Side-chain substitutions in a minibinder for a Toprim domain-containing protein

The target is a Toprim domain-containing protein from Bacillales.

Target sequence: MEFRRVLIVEGASDRQRLQKVLAEQVEIICTNGTVSPYRIEEMLMPYEDCELFVFFDADESGEKIRTLFKRAYPEAIHLYTERVYKQVETTPYRVLASILLAENFEIHPEFLL

Starting binder sequence: MTEAERLRALIARLVANPSPGNERKLQQAYVDLNRAYKAQPRSPEYEAAADQRRRIKNKRRAAKGKPPLKPRQ

Co-folded model of the target and the binder:
Amino acid sequence: MEFRRVLIVEGASDRQRLQKVLAEQVEIICTNGTVSPYRIEEMLMPYEDCELFVFFDADESGEKIRTLFKRAYPEAIHLYTERVYKQVETTPYRVLASILLAENFEIHPEFLL
Amino acid sequence: MTEAERLRALIARLVANPSPGNERKLQQAYVDLNRAYKAQPRSPEYEAAADQRRRIKNKRRAAKGKPPLKPRQ
Repeated sequence: MEFRRVLIVEGASDRQRLQKVLAEQVEIICTNGTVSPYRIEEMLMPYEDCELFVFFDADESGEKIRTLFKRAYPEAIHLYTERVYKQVETTPYRVLASILLAENFEIHPEFLL
Repeated sequence: MTEAERLRALIARLVANPSPGNERKLQQAYVDLNRAYKAQPRSPEYEAAADQRRRIKNKRRAAKGKPPLKPRQ
């Protein structure tokens, strides 16, 4: 299959945390503070045919970026952590695994329990 | 009991009793568990949402002169 699922997160620490949970090769793109529709479209141009999953923090900054994605890529799937954890980086690995497993990502065995 | 529930119980027993033989069984059980989760049927609502997302993406592709994505599966 030529196209794969792509995760979009805020920063490298979020990417690193998700990479520890995932048991498959998944392209993970960091927005790194980008809040411009043009910059988002430019960043995602190589991945427009991929299934897009956005996973941003449960805070005001993350919601602003989600709003831009809802307008630019209404078909993107939005993944949410719980408000009590606040950030993807601080979400327990097993919780991240549960969220990703619900969308059929392959999960490292230690996080399936 | 679902296959996933059976495999989780097996994994718990293998984790509690480490040995080289059980380590091999544990690795296979993890592979099987991922497969069991992927094989679970999705609700009609989930499938309808997936179809709608593909329709939206195909509209964007058509606006750019691209052919539609191949059907899922």

Every structure and every effect on binding described here comes from computation, not from measurement.

Problem: How does the binder variant I56Y/K57N, altered in helix 3, compare with the starting design?

Solution: Predicted affinity falls. Neither design can be placed reliably on the target, so no particular contact explains the loss. The starting design remains the baseline, the best design so far, on which the next variant is built.

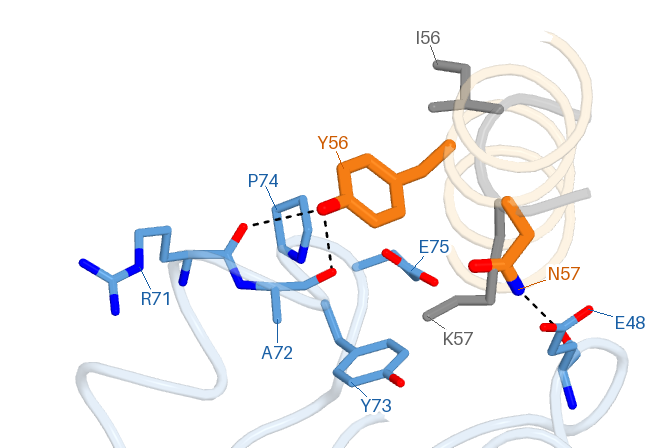
I56Y/K57N near target E48, Y73 and E75, with the old binder laid onto the new pose, old side chains in gray, new ones in orange and target residues in blue. Here and below, any dashes link polar atoms that lie close in one sampled model; the text goes by what most predictions agree on, which may be fewer bonds.

Problem: What follows from N34H/K57I, which puts histidine in helix 2 and isoleucine in helix 3?

Solution: Predicted affinity stays about level, and the baseline is kept. Trading the charge at binder position 57 for a hydrophobic group, alongside the histidine, leaves the binding mode unresolved.

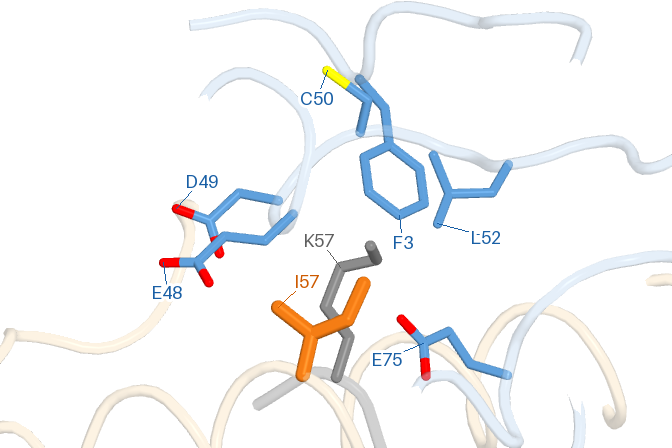
K57I with target E48, D49, C50 and E75.

Problem: L33I/R42D/R53Q reshapes a hydrophobic side chain and replaces two arginines. What is the effect?

Solution: Predicted affinity falls. A less positive binder may be a poorer partner for this acidic target, but without a dependable model of the complex, that is only a guess.

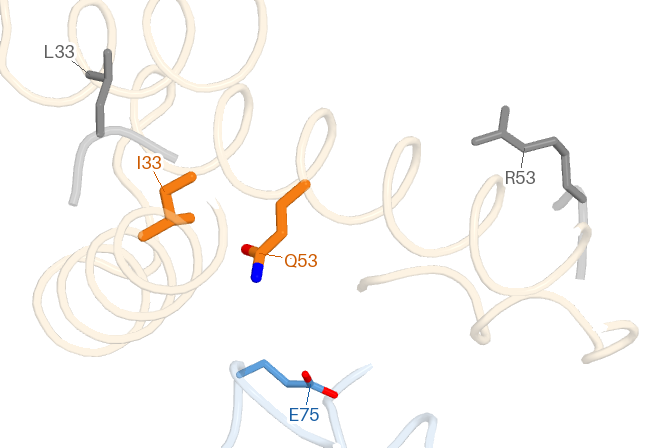
L33I and R53Q with target E75, the old binder laid onto the new pose.

Problem: Suppose helix 3 receives an arginine and a tryptophan, as I56R/K57W. How does it fare?

Solution: The variant falls below the baseline in predicted affinity. Its placement is uncertain, so the contacts offer no explanation.

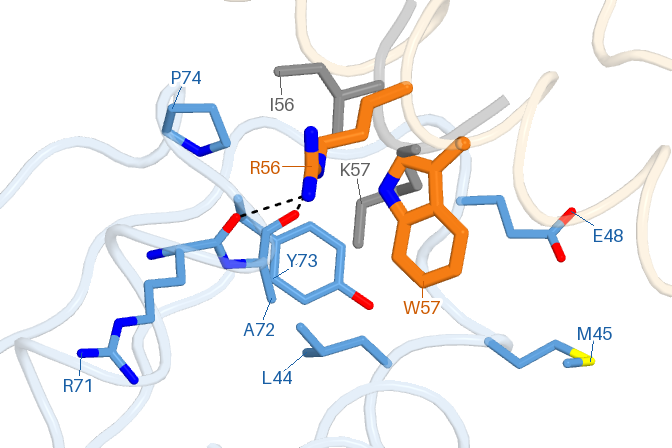
I56R/K57W near target M45, E48 and Y73, the old binder laid onto the new pose.

Problem: Y30I/R60Y removes a ring from helix 2 and adds one to helix 3. Which way does the prediction move?

Solution: Predicted affinity falls. There is no trustworthy pose to interpret, and either substitution could be responsible.

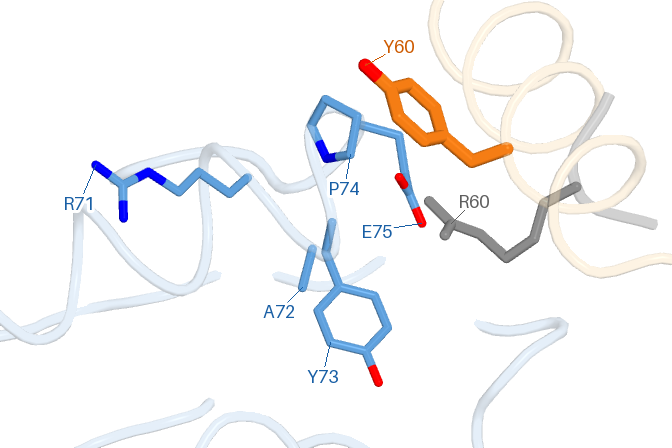
R60Y beside target R71 through E75.

Problem: What happens when three polar side chains become aromatic in N34F/R42F/K57Y?

Solution: The result is a fall in predicted affinity. Rings offer surface to bury, but they need a matching surface on the target, and no definite fit emerges here.

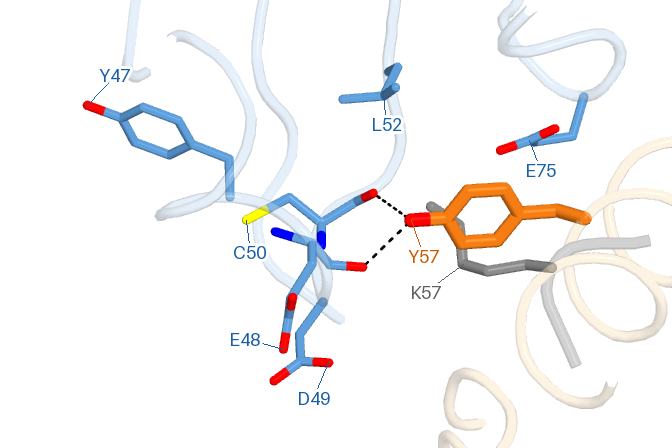
K57Y with target Y47, E48, D49 and E75.

Problem: V15A/K38Y/R53Y shortens a valine and turns two basic residues into tyrosines. How does it compare?

Solution: Predicted affinity falls, leaving the starting design as the baseline. With the binder's position still in doubt, the cause cannot be traced.

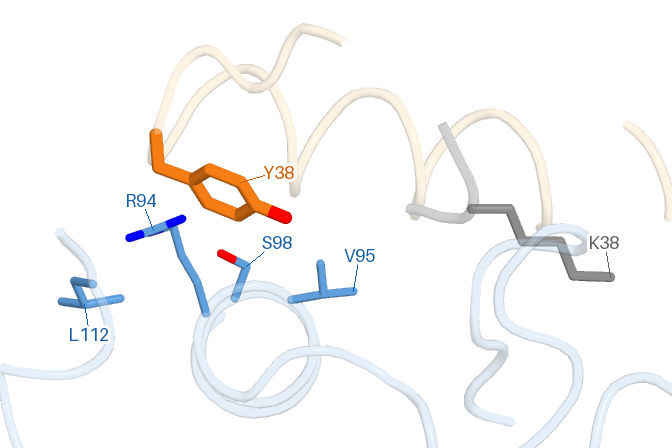
K38Y near target R94, V95, S98 and L112, the old binder laid onto the new pose.

Problem: R8L/L33T/K66L alters helix 1, helix 2 and the loop after helix 3. What is the outcome?

Solution: Predicted affinity rises sharply, and this variant becomes the baseline. The binder now has a well-defined pose. Its L8 rests against target P109 and L112, its T33 also meets P109, and its L66 lies against target E48.

Proline and leucine present a nonpolar patch, which plausibly suits leucine at binder position 8 better than a charged arginine. The three substitutions arrive together, however, so none can take the credit alone.

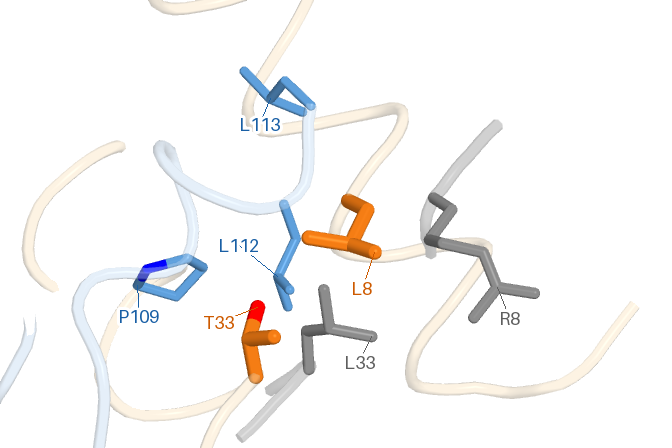
R8L and L33T with target P109, L112 and L113.

Problem: On this baseline, what does exchanging two arginines for asparagines, R42N/R61N, do?

Solution: Predicted affinity falls steeply, and the pose becomes uncertain. In the baseline, the binder's loop residue R42 hydrogen-bonds to target N104 and the backbone of target A102, while R61 in helix 3 forms salt bridges with target E48 and D49. Asparagine can form hydrogen bonds, but it is short and neutral, so lost reach, lost charge or both may be to blame.

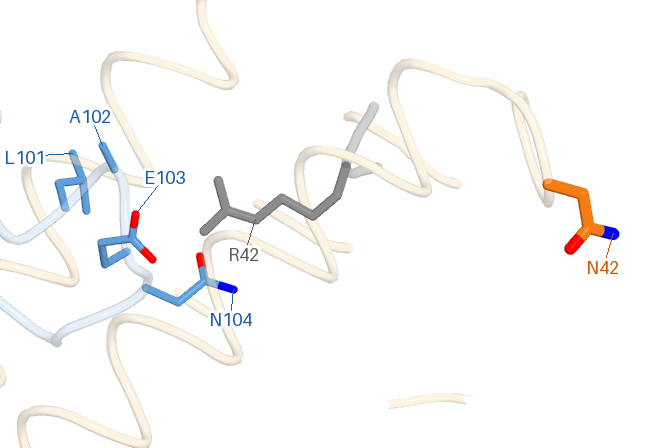
R42N near target L101 through N104, the variant laid onto the earlier pose.

Problem: K38I/K70S replaces one lysine in helix 2 and another in the binder's tail. How does the design respond?

Solution: There is a large fall in predicted affinity, with no reliable placement for the variant. Binder K38 lies against target E106 and forms a salt bridge with it, despite being near the like charge of target R5. Binder K70 has no consistent partner. Losing the salt bridge is therefore the likelier cause, though the pair does not isolate it.

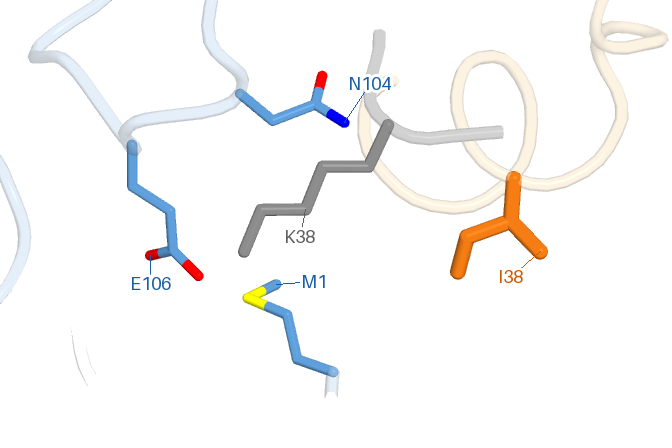
K38I with target M1, N104 and E106, the variant laid onto the earlier pose.

Problem: What comes of Y30I/R42K, with a smaller side chain in helix 2 and a different basic residue in the following loop?

Solution: Predicted affinity rises, and both substitutions join the baseline. Binder I30 touches target P109 and E110, as the tyrosine did. Binder K42 keeps the hydrogen bond to target N104 but, in this model, lacks the one to the A102 backbone.

Neither position gains a partner, so the contacts do not explain the rise. The pose shifts, and the smaller side chains may let the binder settle more comfortably.

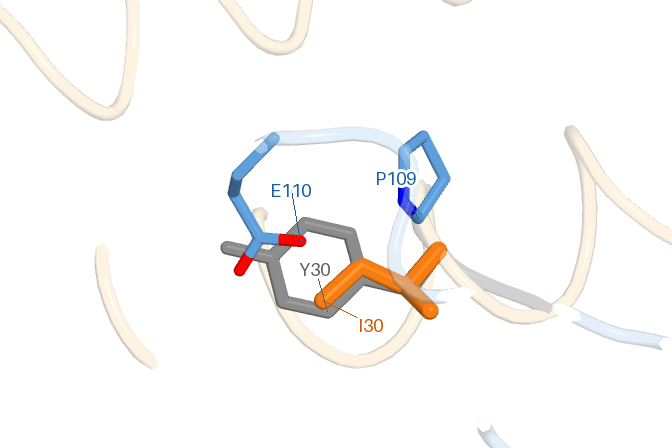
Y30I beside target P109 and E110.

Problem: T33Y/K57F places aromatic rings in helices 2 and 3. How does it compare with the baseline?

Solution: This pair brings a rise in predicted affinity and is carried forward. Where binder T33 reaches only target P109, Y33 spans L101, P109 and L112. Binder F57 gives up the lysine's hydrogen bonds to the backbone of target E48 and C50, stays against target E75 and adds contact with D49.

The pose also moves, bringing binder L69 against target F3 and binder R72 into a salt bridge with target E51. Fuller coverage of the nonpolar patch is a plausible source of the gain, but it cannot be separated from these other changes.

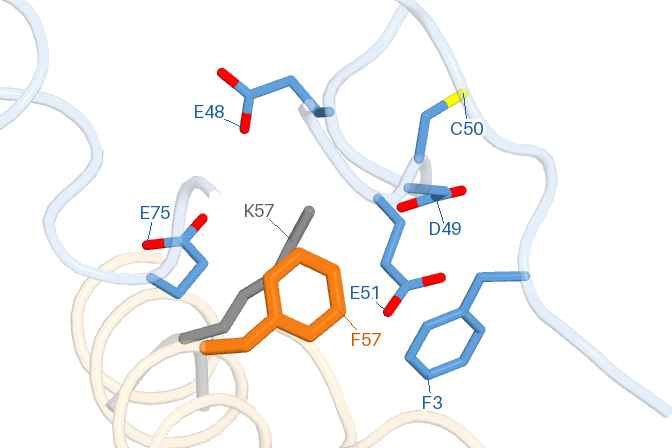
K57F with target F3, E48, D49, C50 and E75.

Problem: What is the effect of making two lysines nonpolar with K38L/K42A?

Solution: Predicted affinity falls a long way. Binder L38 still touches target N104 but loses the contact and salt bridge with target E106. Binder K42, which in this baseline hydrogen-bonds to target N104 and the A102 backbone, gives way to an alanine with no lasting contact.

Elsewhere, binder Y46 switches its hydrogen bond from target E103 to N104, and binder R53 leaves target E75. The lysines seem to support a polar network that these nonpolar replacements cannot maintain.

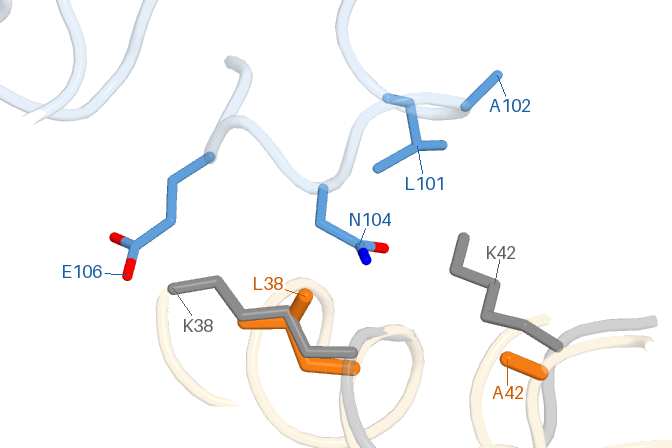
K38L/K42A with target L101, A102, N104 and E106.

Problem: L26A/K42R trims a leucine in helix 2 and returns arginine to position 42. What happens?

Solution: Predicted affinity falls heavily, and the binder no longer has a clear pose. Binder L26 only grazes target E110, and arginine at 42 makes the same hydrogen bonds in an earlier baseline that lysine makes here, so the contacts explain little. Perhaps L26 supports the binder's own fold, or arginine fits the shifted pose less well.

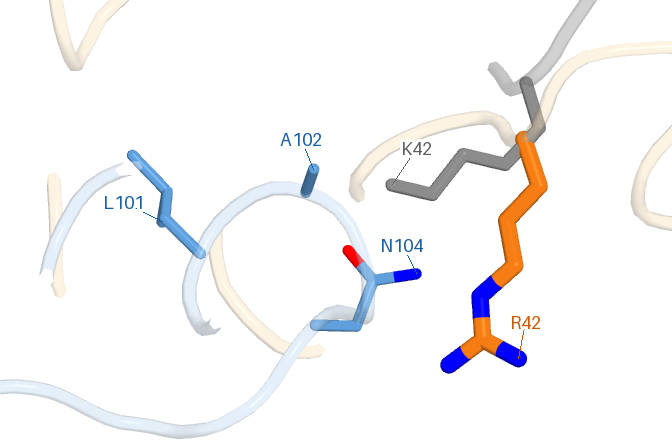
K42R near target L101, A102 and N104.

Problem: How does the single substitution F57Q, from a ring to an amide, affect the design?

Solution: Predicted affinity rises, and Q57 enters the baseline. Phenylalanine lies against target D49 and E75. Glutamine keeps the E75 contact and hydrogen-bonds to the backbone of target E48 and C50, as the original lysine did. Binder R61 gains a hydrogen bond to the target E48 backbone, while salt bridges from binder R61 to target D49 and from binder R72 to target E51 are lost.

Here the gain belongs to one substitution. Backbone groups among acidic residues probably suit a hydrogen-bonding side chain better than a nonpolar ring. This also suggests that T33Y/K57F may owe its gain mainly to the tyrosine.

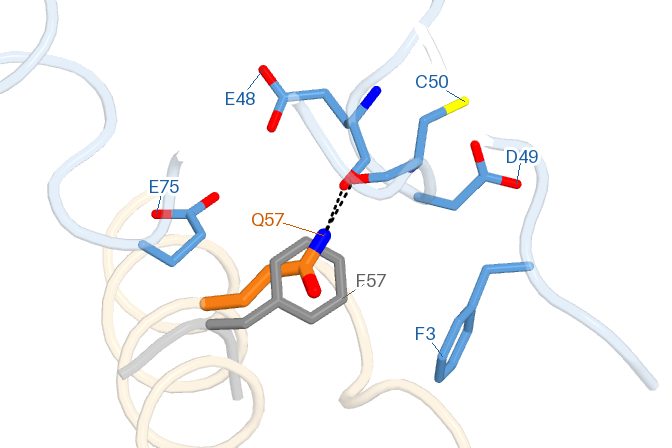
F57Q with target E48, D49, C50 and E75.

Problem: N34E/R60K/K70R adds an acid to helix 2 and exchanges two basic residues for their counterparts. What is the result?

Solution: Predicted affinity falls sharply, and the placement becomes unreliable. In the baseline, binder N34 sits against target E106 and hydrogen-bonds to the backbone of target I107. Binder R60 forms salt bridges with target E48 and E75 and leans on target Y73, whereas binder K70 merely brushes target F3.

Glutamate at 34 could be repelled by target E106, and lysine at 60 lacks the broad guanidinium group that helps arginine bridge acids. Either could account for the loss.

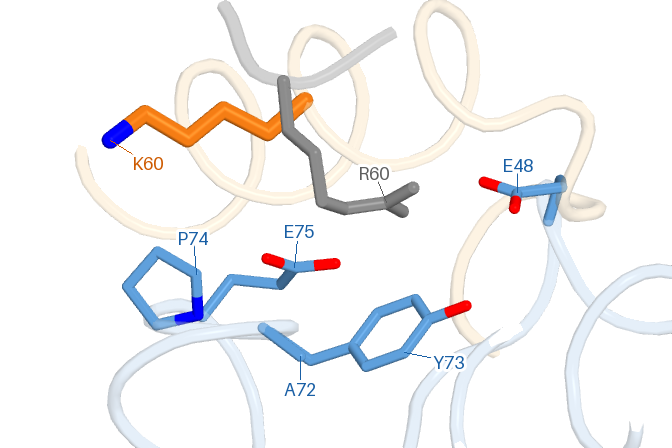
R60K near target E48, Y73 and E75, the variant laid onto the earlier pose.

Problem: What does removing a hydroxyl group with Y33F do?

Solution: Predicted affinity is essentially unchanged, and the baseline keeps Y33. Both rings cover target L101, P109 and L112, which suggests that the ring does the work and the hydroxyl adds little.

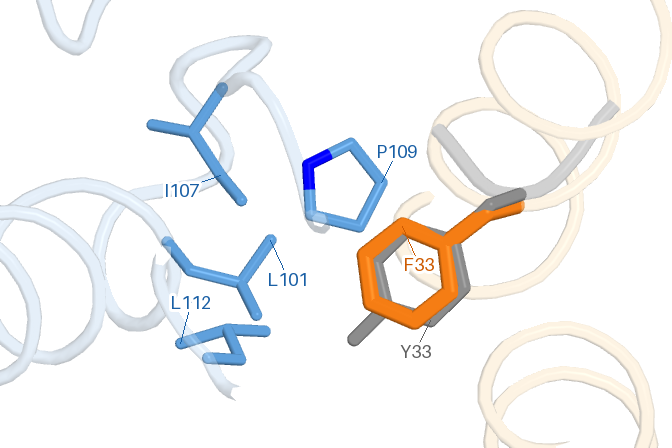
Y33F with target L101, I107, P109 and L112.

Problem: L26E/K38F introduces an acid and an aromatic ring into helix 2. How does this variant fare?

Solution: Predicted affinity falls far below the baseline. Binder E26 puts a negative charge near target E110, which the leucine only skims. Binder F38 touches target L101 and F105 as well as N104 and E106, but cannot form the lysine's salt bridge with E106. The hydrogen bond from binder Y46 to target E103 and the salt bridge from binder K64 to target E41 also disappear. Wider contact apparently fails to make up for poorer charge pairing, although each substitution's share is unknown.

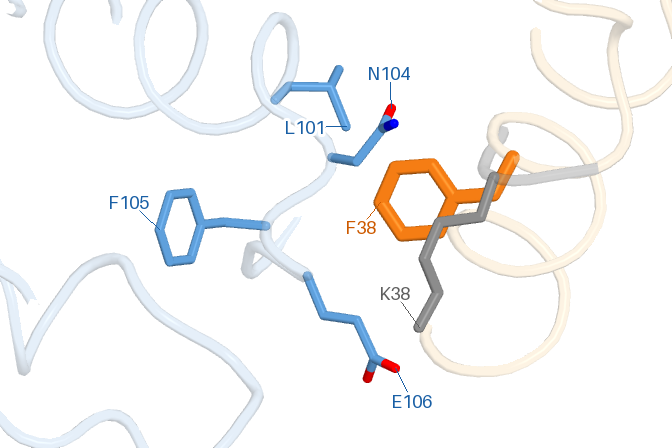
K38F with target L101, N104, F105 and E106.

The best design overall is the baseline established by F57Q. It differs from the start by R8L/Y30I/L33Y/R42K/K57Q/K66L, with far higher predicted affinity and a confidently modelled interface.

Final binder sequence: MTEAERLLALIARLVANPSPGNERKLQQAIVDYNRAYKAQPKSPEYEAAADQRRRIQNKRRAAKGLPPLKPRQ

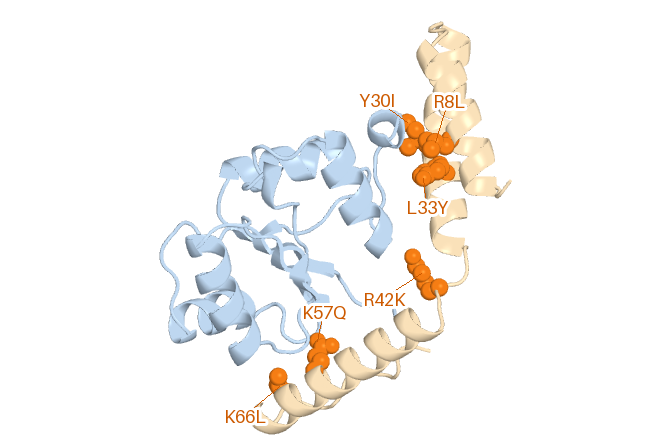
The whole final complex, with the target in pale blue, the binder in pale orange and side chains that differ from the start as orange spheres.

The predictions favor nonpolar cover for the target patch formed by L101, P109, L112 and L113. The binder supplies it with L8, I11, A12 and V15 on helix 1, and with I30, Y37 and an aromatic residue at 33 on helix 2, where tyrosine and phenylalanine serve about equally. Along the adjoining target stretch from E103 to I107, they favor polar partners: binder N34 for the backbone of I107, K38 for E106, K42 for N104 and Y46 for E103.

At the acidic surface around target E41, E48 and E75, the favored binder offers positive charge from R60 and K64 and backbone hydrogen bonds from Q57 and R61, with L66 and L69 resting alongside. The preference for glutamine over phenylalanine at 57 is shown directly, while most others are inferred from grouped substitutions. With that caution, the predictions argue against nonpolar residues at binder position 38, short side chains at 42, acids facing target E106 or E110, and replacing binder L26, R60 or R61.